Researcher: The target is the PRD domain of the cryptic beta-glucoside bgl operon antiterminator from Escherichia coli.

Target sequence: HIPLEVMATCDRIISLAQERLGKLQDSIYISLTDHCQFAIKRFQQNVLLPNPLLWDIQRLYPKEFQLGEEALTIIDKRLGVQLPKDEVGFIAMHLVSAQMSGNME

Starting minibinder: MKYTKKELANIILIGLIYFSKFDKYVFKGKLPSKEALKEMISEMLKEAKETGLEEKVLKVAKIQIDALKKTGKKLQ

Predicted complex (target, then binder):
């Protein structure tokens, strides 16, 4: 099970993201929470998962990238975990993904 | 060399499938074998075929795998 404080942290990140991006697919609640739990586990194990799209995401999805940066700050403040910058990109990818079915109209 | 915004969104969707599979191996305390990486690439290319992005997805996957090999060496 995912710890309650991780779930609450992700809920805050999603709320902030919806304020800036509009409504996101409800699947984001599971996908981002699962991702963050694995990201914390990677941090604890000193495993780096590189993000090969980081620069492209920063360039083409700057709002989502900025939200990813803010998400890392929120995670640090609430959970005491300083995730590496590659995780900005992964969080931004989840945010981009959660917009696509709403954008297909 | 440059993606359109729509191309990047599709690559992101495919990449999320691939990266979640890697996390599953890390969660089990294992790095993917060479054979498991080949199978993950095959799945990514199968998805990429429907949008015509095979070449771009393969390039991204190669960069990711090369980077993971360097990280894996440092951990051992």
């Amino acid at each position: 099970h995912i710890p309650l404080e991780v779930m609450a942290t992700c809920d805050r990140i999603i709320s902030l993201a919806q304020e800036r991006l509009g409504k996101l697919q409800d699947s984001i609640y599971i996908s981002l929470t699962d991702h963050c739990q694995f990201a914390i586990k990677r941090f604890q194990q000193n495993v780096l998962l590189p993000n090969p799209l980081l620069w492209d995401i920063q360039r083409l999805y700057p709002k989502e990238f900025q939200l990813g940066e803010e998400a890392l700050t929120i995670i640090d403040k609430r959970l005491g975990v300083q995730l590496p910058k590659d995780e900005v990109g992964f969080i931004a990818m989840h945010l981009v993904s959660a917009q696509m079915s709403g954008n297909m109209e | 060399m440059k993606y359109t915004k729509k191309e990047l969104a599709n690559i992101i969707l495919i990449g999320l499938i691939y990266f979640s599979k890697f996390d599953k191996y890390v969660f089990k305390g294992k790095l993917p074998s060479k054979e498991a990486l080949k199978e993950m690439i095959s799945e990514m290319l199968k998805e990429a075929k429907e949008t015509g992005l095979e070449e771009k997805v393969l390039k991204v996957a190669k960069i990711q795998i090369d980077a993971l090999k360097k990280t894996g060496k440092k951990l051992q």

Modeller: Every structure and binding outcome here is a computed prediction, not a measurement.

Researcher: Should the binder substitutions p.Ile12Tyr, p.Phe22Leu and p.Gln64Val be avoided?

Modeller: As a set, yes: predicted binding drops sharply, so the starting sequence remains the working design. Binder Ile12, in helix 1, originally rests against target Met93 and Val96, while binder Gln64, in helix 3, hydrogen-bonds to the backbone of target Pro50. Binder Phe22 makes no lasting contact. Tyrosine might crowd that hydrophobic patch, but the variant cannot be placed reliably enough to tell.

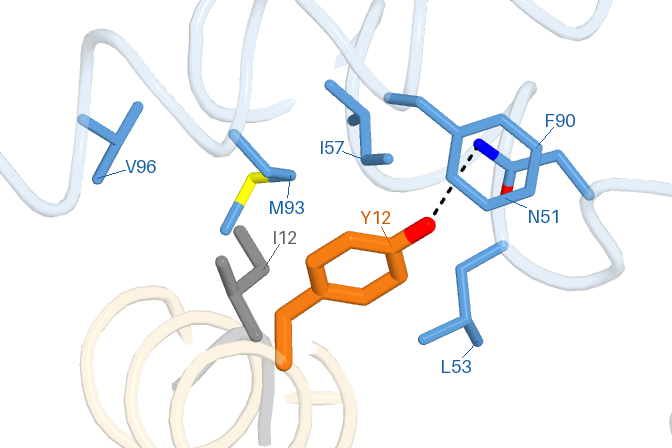
Binder p.Ile12Tyr beside target Met93 and Val96, with the old side chain gray, the new one orange and target residues blue. These views use one predicted model apiece and draw its polar contacts as dashes; a bond that most other predictions lack is treated as absent in the text.

Researcher: How is binding affected by p.Tyr3Phe, p.Gln64Asn and p.Ala67Gly?

Modeller: Hardly at all in the prediction, so none is kept. In the binder's opening loop, Phe3 meets target Leu53 and Asp56 as tyrosine does, suggesting the hydroxyl is dispensable. Binder Asn64 preserves the hydrogen bond to target Pro50, though binder Gly67, lacking alanine's methyl, only grazes that proline.

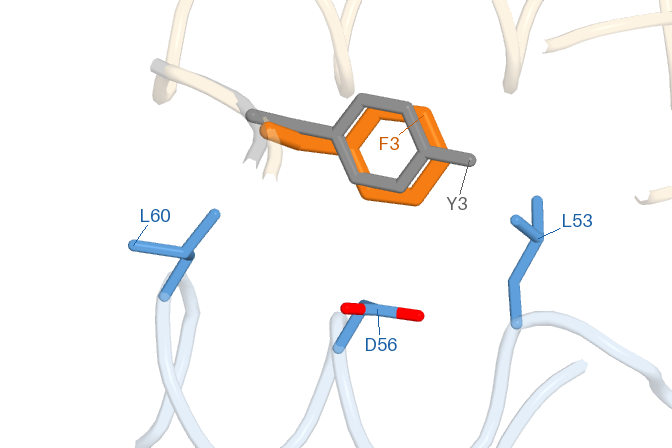
Binder p.Tyr3Phe beside target Leu53, Asp56 and Leu60.

Researcher: Would dropping p.Gln64Met with p.Thr71Val mean missing a better binder?

Modeller: No, it is expected to bind about the same, and the working design stands. Binder Met64 gives up the hydrogen bond but lies against target Leu49, Pro52 and Phe90, perhaps an even trade for hydrophobic contact. Binder position 71, also in helix 3, shifts from target Leu48 to Val47.

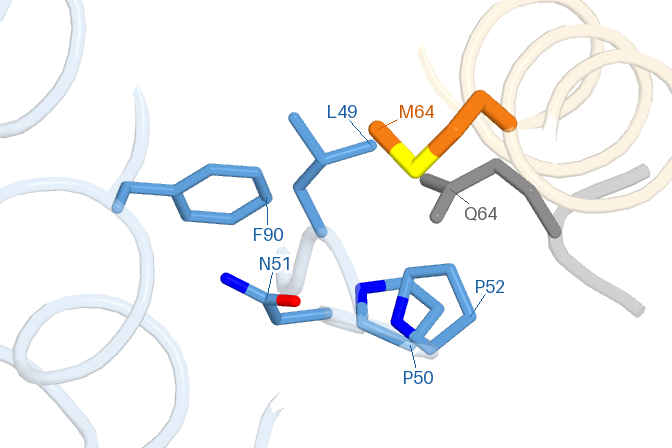
Binder p.Gln64Met beside target Leu49, Pro50, Pro52 and Phe90.

Researcher: Does the variant with p.Asn10Asp and p.Ala36Glu represent an improvement?

Modeller: No, modelled binding is neither better nor worse, so neither carries forward. Neither original residue holds a steady contact. Binder Asp10, in helix 1, merely brushes target Met100, and binder Glu36, in helix 2, stays unengaged, so the new charges apparently find no partner.

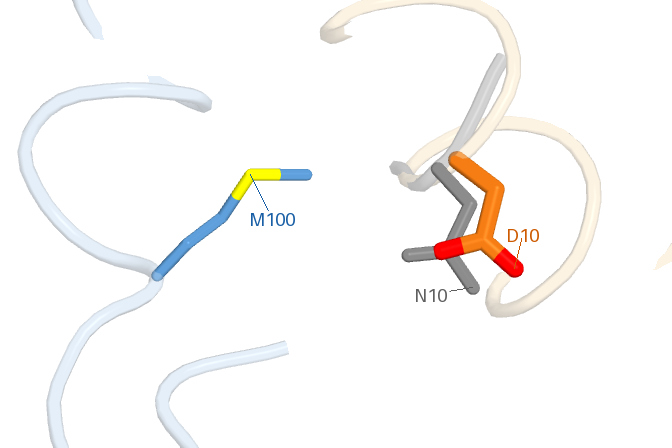
Binder p.Asn10Asp beside target Met100.

Researcher: Should p.Thr51Val, p.Ala67Asn and p.Thr71Val be avoided?

Modeller: No, together they boost predicted binding and enter the working design. Binder Val71 exchanges threonine's contact with target Leu48 for Val47 and Leu49, a plausible match between a nonpolar side chain and a hydrophobic loop. Binder Asn67 stays against target Pro50, and binder position 51, in helix 2, remains off the interface. Val71 also appears in an earlier neutral variant, so it cannot take sole credit.

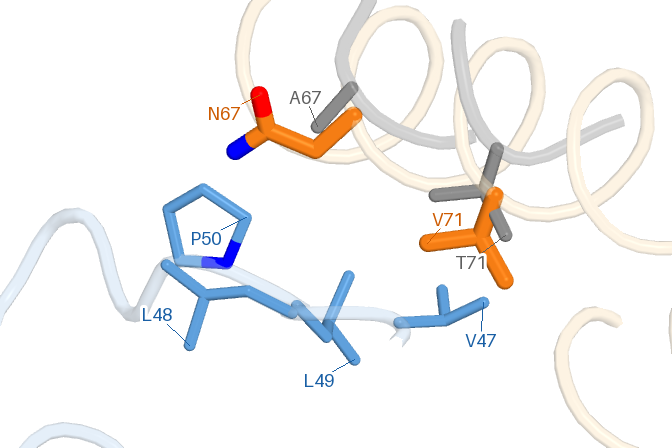
Binder p.Thr71Val and p.Ala67Asn beside target Val47 through Pro50, with the old binder overlaid on the new pose.

Researcher: How is binding affected by p.Leu13Met, p.Lys24Val and p.Ile63Trp?

Modeller: Negatively, by prediction, so they are left behind. In binder helix 1, Met13 keeps leucine's contacts with target Ser97 and Met100, but the shorter binder Val24 nearly loses target Phe38. Binder Trp63 still meets target Pro52, while binder Tyr3 and Val60 lose target Leu53. Tryptophan's bulk may disturb the fit, though its effect isn't isolated.

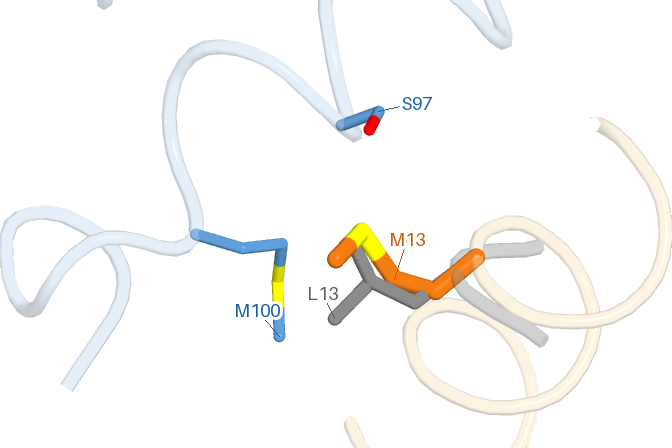
Binder p.Leu13Met beside target Ser97 and Met100.

Researcher: Would passing over p.Lys5Pro with p.Val60Ile mean missing a better binder?

Modeller: No, leave it out; computed binding declines steeply. In the working design, Lys5 in helix 1 leans on target Tyr61 and makes a backbone hydrogen bond with it, while binder Val60, in helix 3, touches target Leu53. The variant has no trustworthy bound structure. Proline's rigid ring could distort the start of helix 1, but that is conjecture.

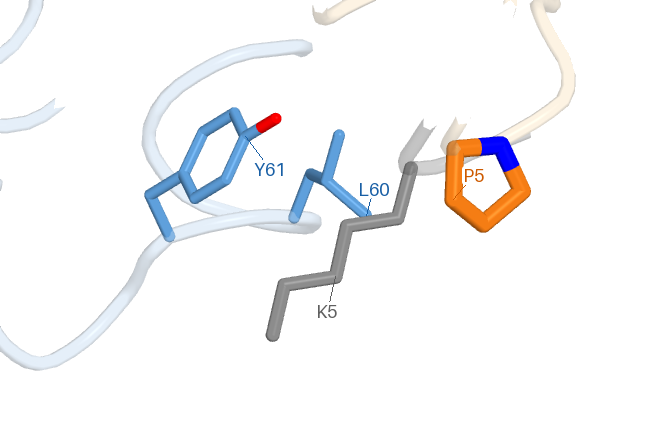
Binder p.Lys5Pro beside target Leu60 and Tyr61.

Researcher: Is the variant with p.Phe19Asn, p.Phe27Ala and p.Met40Tyr an improvement?

Modeller: No, predicted binding is level, and the working design is unchanged. Binder Phe27, in helix 1, spans target Phe38, Lys41 and Arg42; alanine still touches Phe38 and forms a backbone hydrogen bond with Arg42. Binder Asp23 loses its salt bridge to that arginine, so neither the ring nor the charge pair seems essential. Binder positions 19 and 40 lack stable contacts before and after.

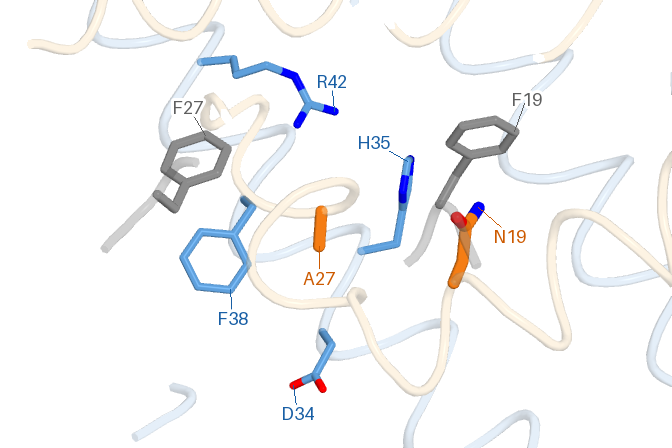
Binder p.Phe27Ala and p.Phe19Asn with target Phe38 and Arg42, the old binder overlaid on the new pose.

Researcher: Should p.Met1Tyr, p.Val60Trp and p.Asn67Leu be avoided?

Modeller: Together, yes; modelled binding falls a long way, and they are discarded. Binder position 60 moves from target Leu53 to Pro52, while binder Ile63 and Gln64 lose that proline, suggesting the large indole displaces helix 3. Binder Leu67 keeps target Pro50 and adds Leu49, and binder position 1 loses its faint touch on target Asp56. Any of these substitutions could contribute.

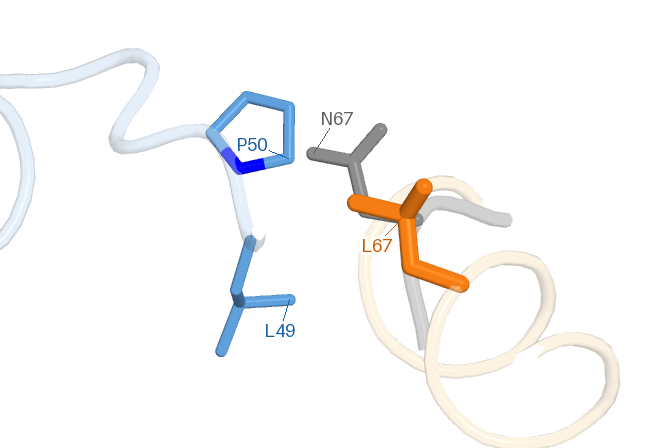
Binder p.Asn67Leu beside target Leu49 and Pro50.

Researcher: How is binding affected by p.Ala9Ser and p.Val60Ile?

Modeller: It isn't, really, in the prediction, so neither is adopted. Binder Ser9, in helix 1, is small like alanine and keeps target Met100. Binder Ile60 retains target Leu53 and adds Pro52. Its tolerance here points toward proline as the likelier problem in the earlier pairing.

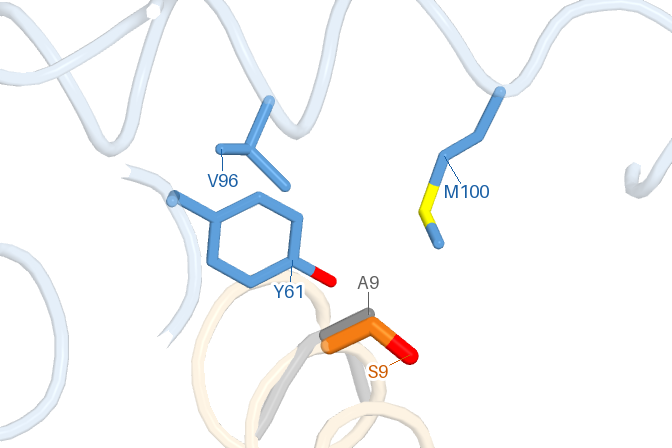
Binder p.Ala9Ser beside target Tyr61, Val96 and Met100.

Researcher: Would dropping p.Leu13Val with p.Leu68Tyr mean missing a better binder?

Modeller: Yes, it is predicted to bind better and becomes the working design. Binder Val13 keeps target Ser97 and Met100 and adds Met104, so a compact nonpolar group may nestle well among these flexible methionines. Binder Tyr68, in helix 3, meets target Leu49 as leucine does, perhaps offering a broader face. Either or both could be responsible.

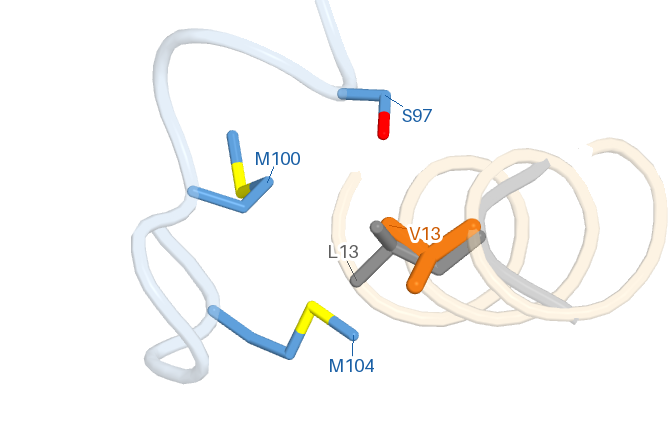
Binder p.Leu13Val beside target Ser97, Met100 and Met104.

Researcher: Does combining p.Met1Tyr, p.Lys5Ile and p.Val13His improve binding?

Modeller: No, it is a large predicted regression, and the working design stays. Binder Ile5 loses target Tyr61, hydrogen bond included, and binder His13 loses target Ser97, Met100 and Met104, possibly because a polar ring fits poorly there. Binder Tyr3 and Leu8 also part from target Leu53, while the previously unengaged binder position 1 only skims target Leu60.

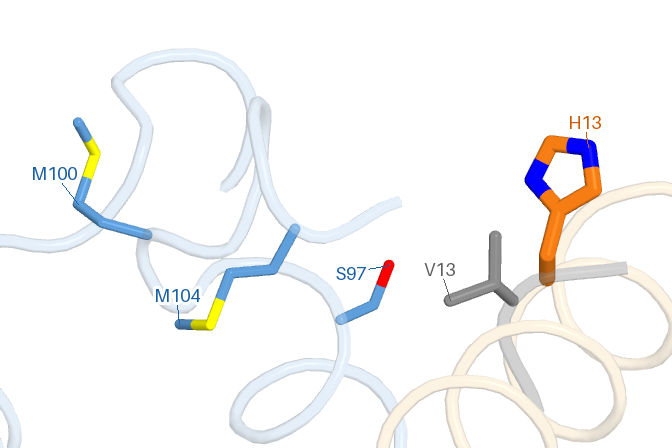
Binder p.Val13His with target Ser97, Met100 and Met104.

Researcher: Should p.Ala36Lys, p.Asp66Glu and p.Gly72Ala be avoided?

Modeller: No, they raise computed binding and join the working design. None of these binder positions steadily touches the target before or after, so contacts don't explain the gain. Glutamate and alanine generally favor helices more than aspartate and glycine, which might stabilize helix 3.

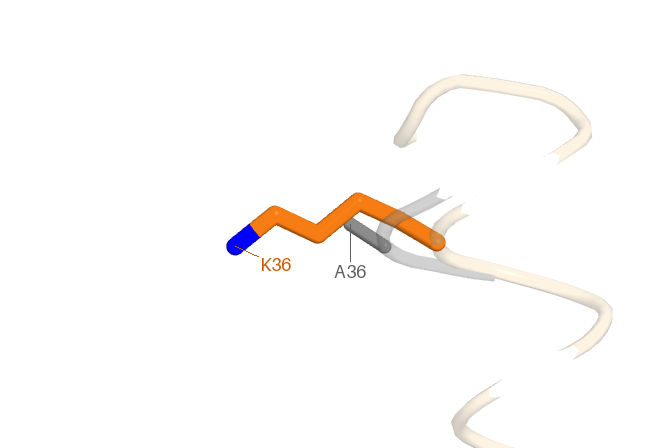
Binder p.Ala36Lys, with no target residue near enough to draw.

Researcher: How is binding affected by p.Ala9Gly, p.Asp23Glu and p.Phe27Ser?

Modeller: Little change is expected, so they aren't retained. The longer binder Glu23 keeps target Phe38 and the Arg42 salt bridge, adding a hydrogen bond to target His35. Binder Gly9 trades target Met100 for a backbone hydrogen bond with target Tyr61. Binder Ser27 keeps target Phe38, loses Arg42 and makes a backbone hydrogen bond with Lys41. Polar gains may simply offset lost packing.

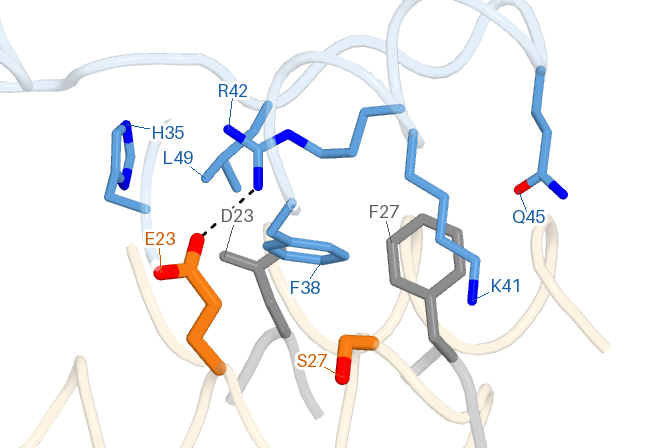
Binder p.Asp23Glu and p.Phe27Ser beside target His35, Phe38, Lys41 and Arg42.

Researcher: Which design comes out best overall?

Modeller: The one carrying p.Leu13Val, p.Ala36Lys, p.Thr51Val, p.Asp66Glu, p.Ala67Asn, p.Leu68Tyr, p.Thr71Val and p.Gly72Ala. It is predicted to bind far better than the start, with a confidently modelled interface.

Final sequence: MKYTKKELANIIVIGLIYFSKFDKYVFKGKLPSKEKLKEMISEMLKEAKEVGLEEKVLKVAKIQIENYKKVAKKLQ

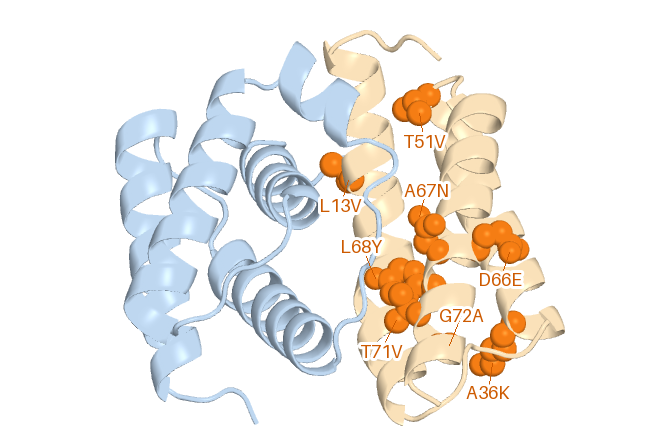
The whole final complex, with the target pale blue, the binder pale orange and side chains that differ from the start as orange spheres.

Researcher: What does this target want from a binder?

Modeller: The predictions favor a largely hydrophobic grip from two helices. On helix 1, binder Leu8 covers target Leu53, Ile57, Leu60 and Tyr61, while binder Ile12 and Leu16 meet the patch around target Met93. Binder Lys5 holds target Tyr61, compact binder Val13 sits against target Met100 and Met104, and either tyrosine or phenylalanine serves at binder position 3.

On helix 3, they favor valine or isoleucine at binder position 60, with Ile63, Gln64, Asn67, Tyr68 and Val71 lining the target loop from Val47 to Leu53. Helix-friendly residues away from the interface may help, and binder positions 9, 23, 27 and 64 appear tolerant of some changes.

They disfavor combinations containing large aromatics at binder positions 12, 60 or 63, proline or isoleucine at 5, or histidine at 13. Each warning is an inference, since none of these substitutions appears alone.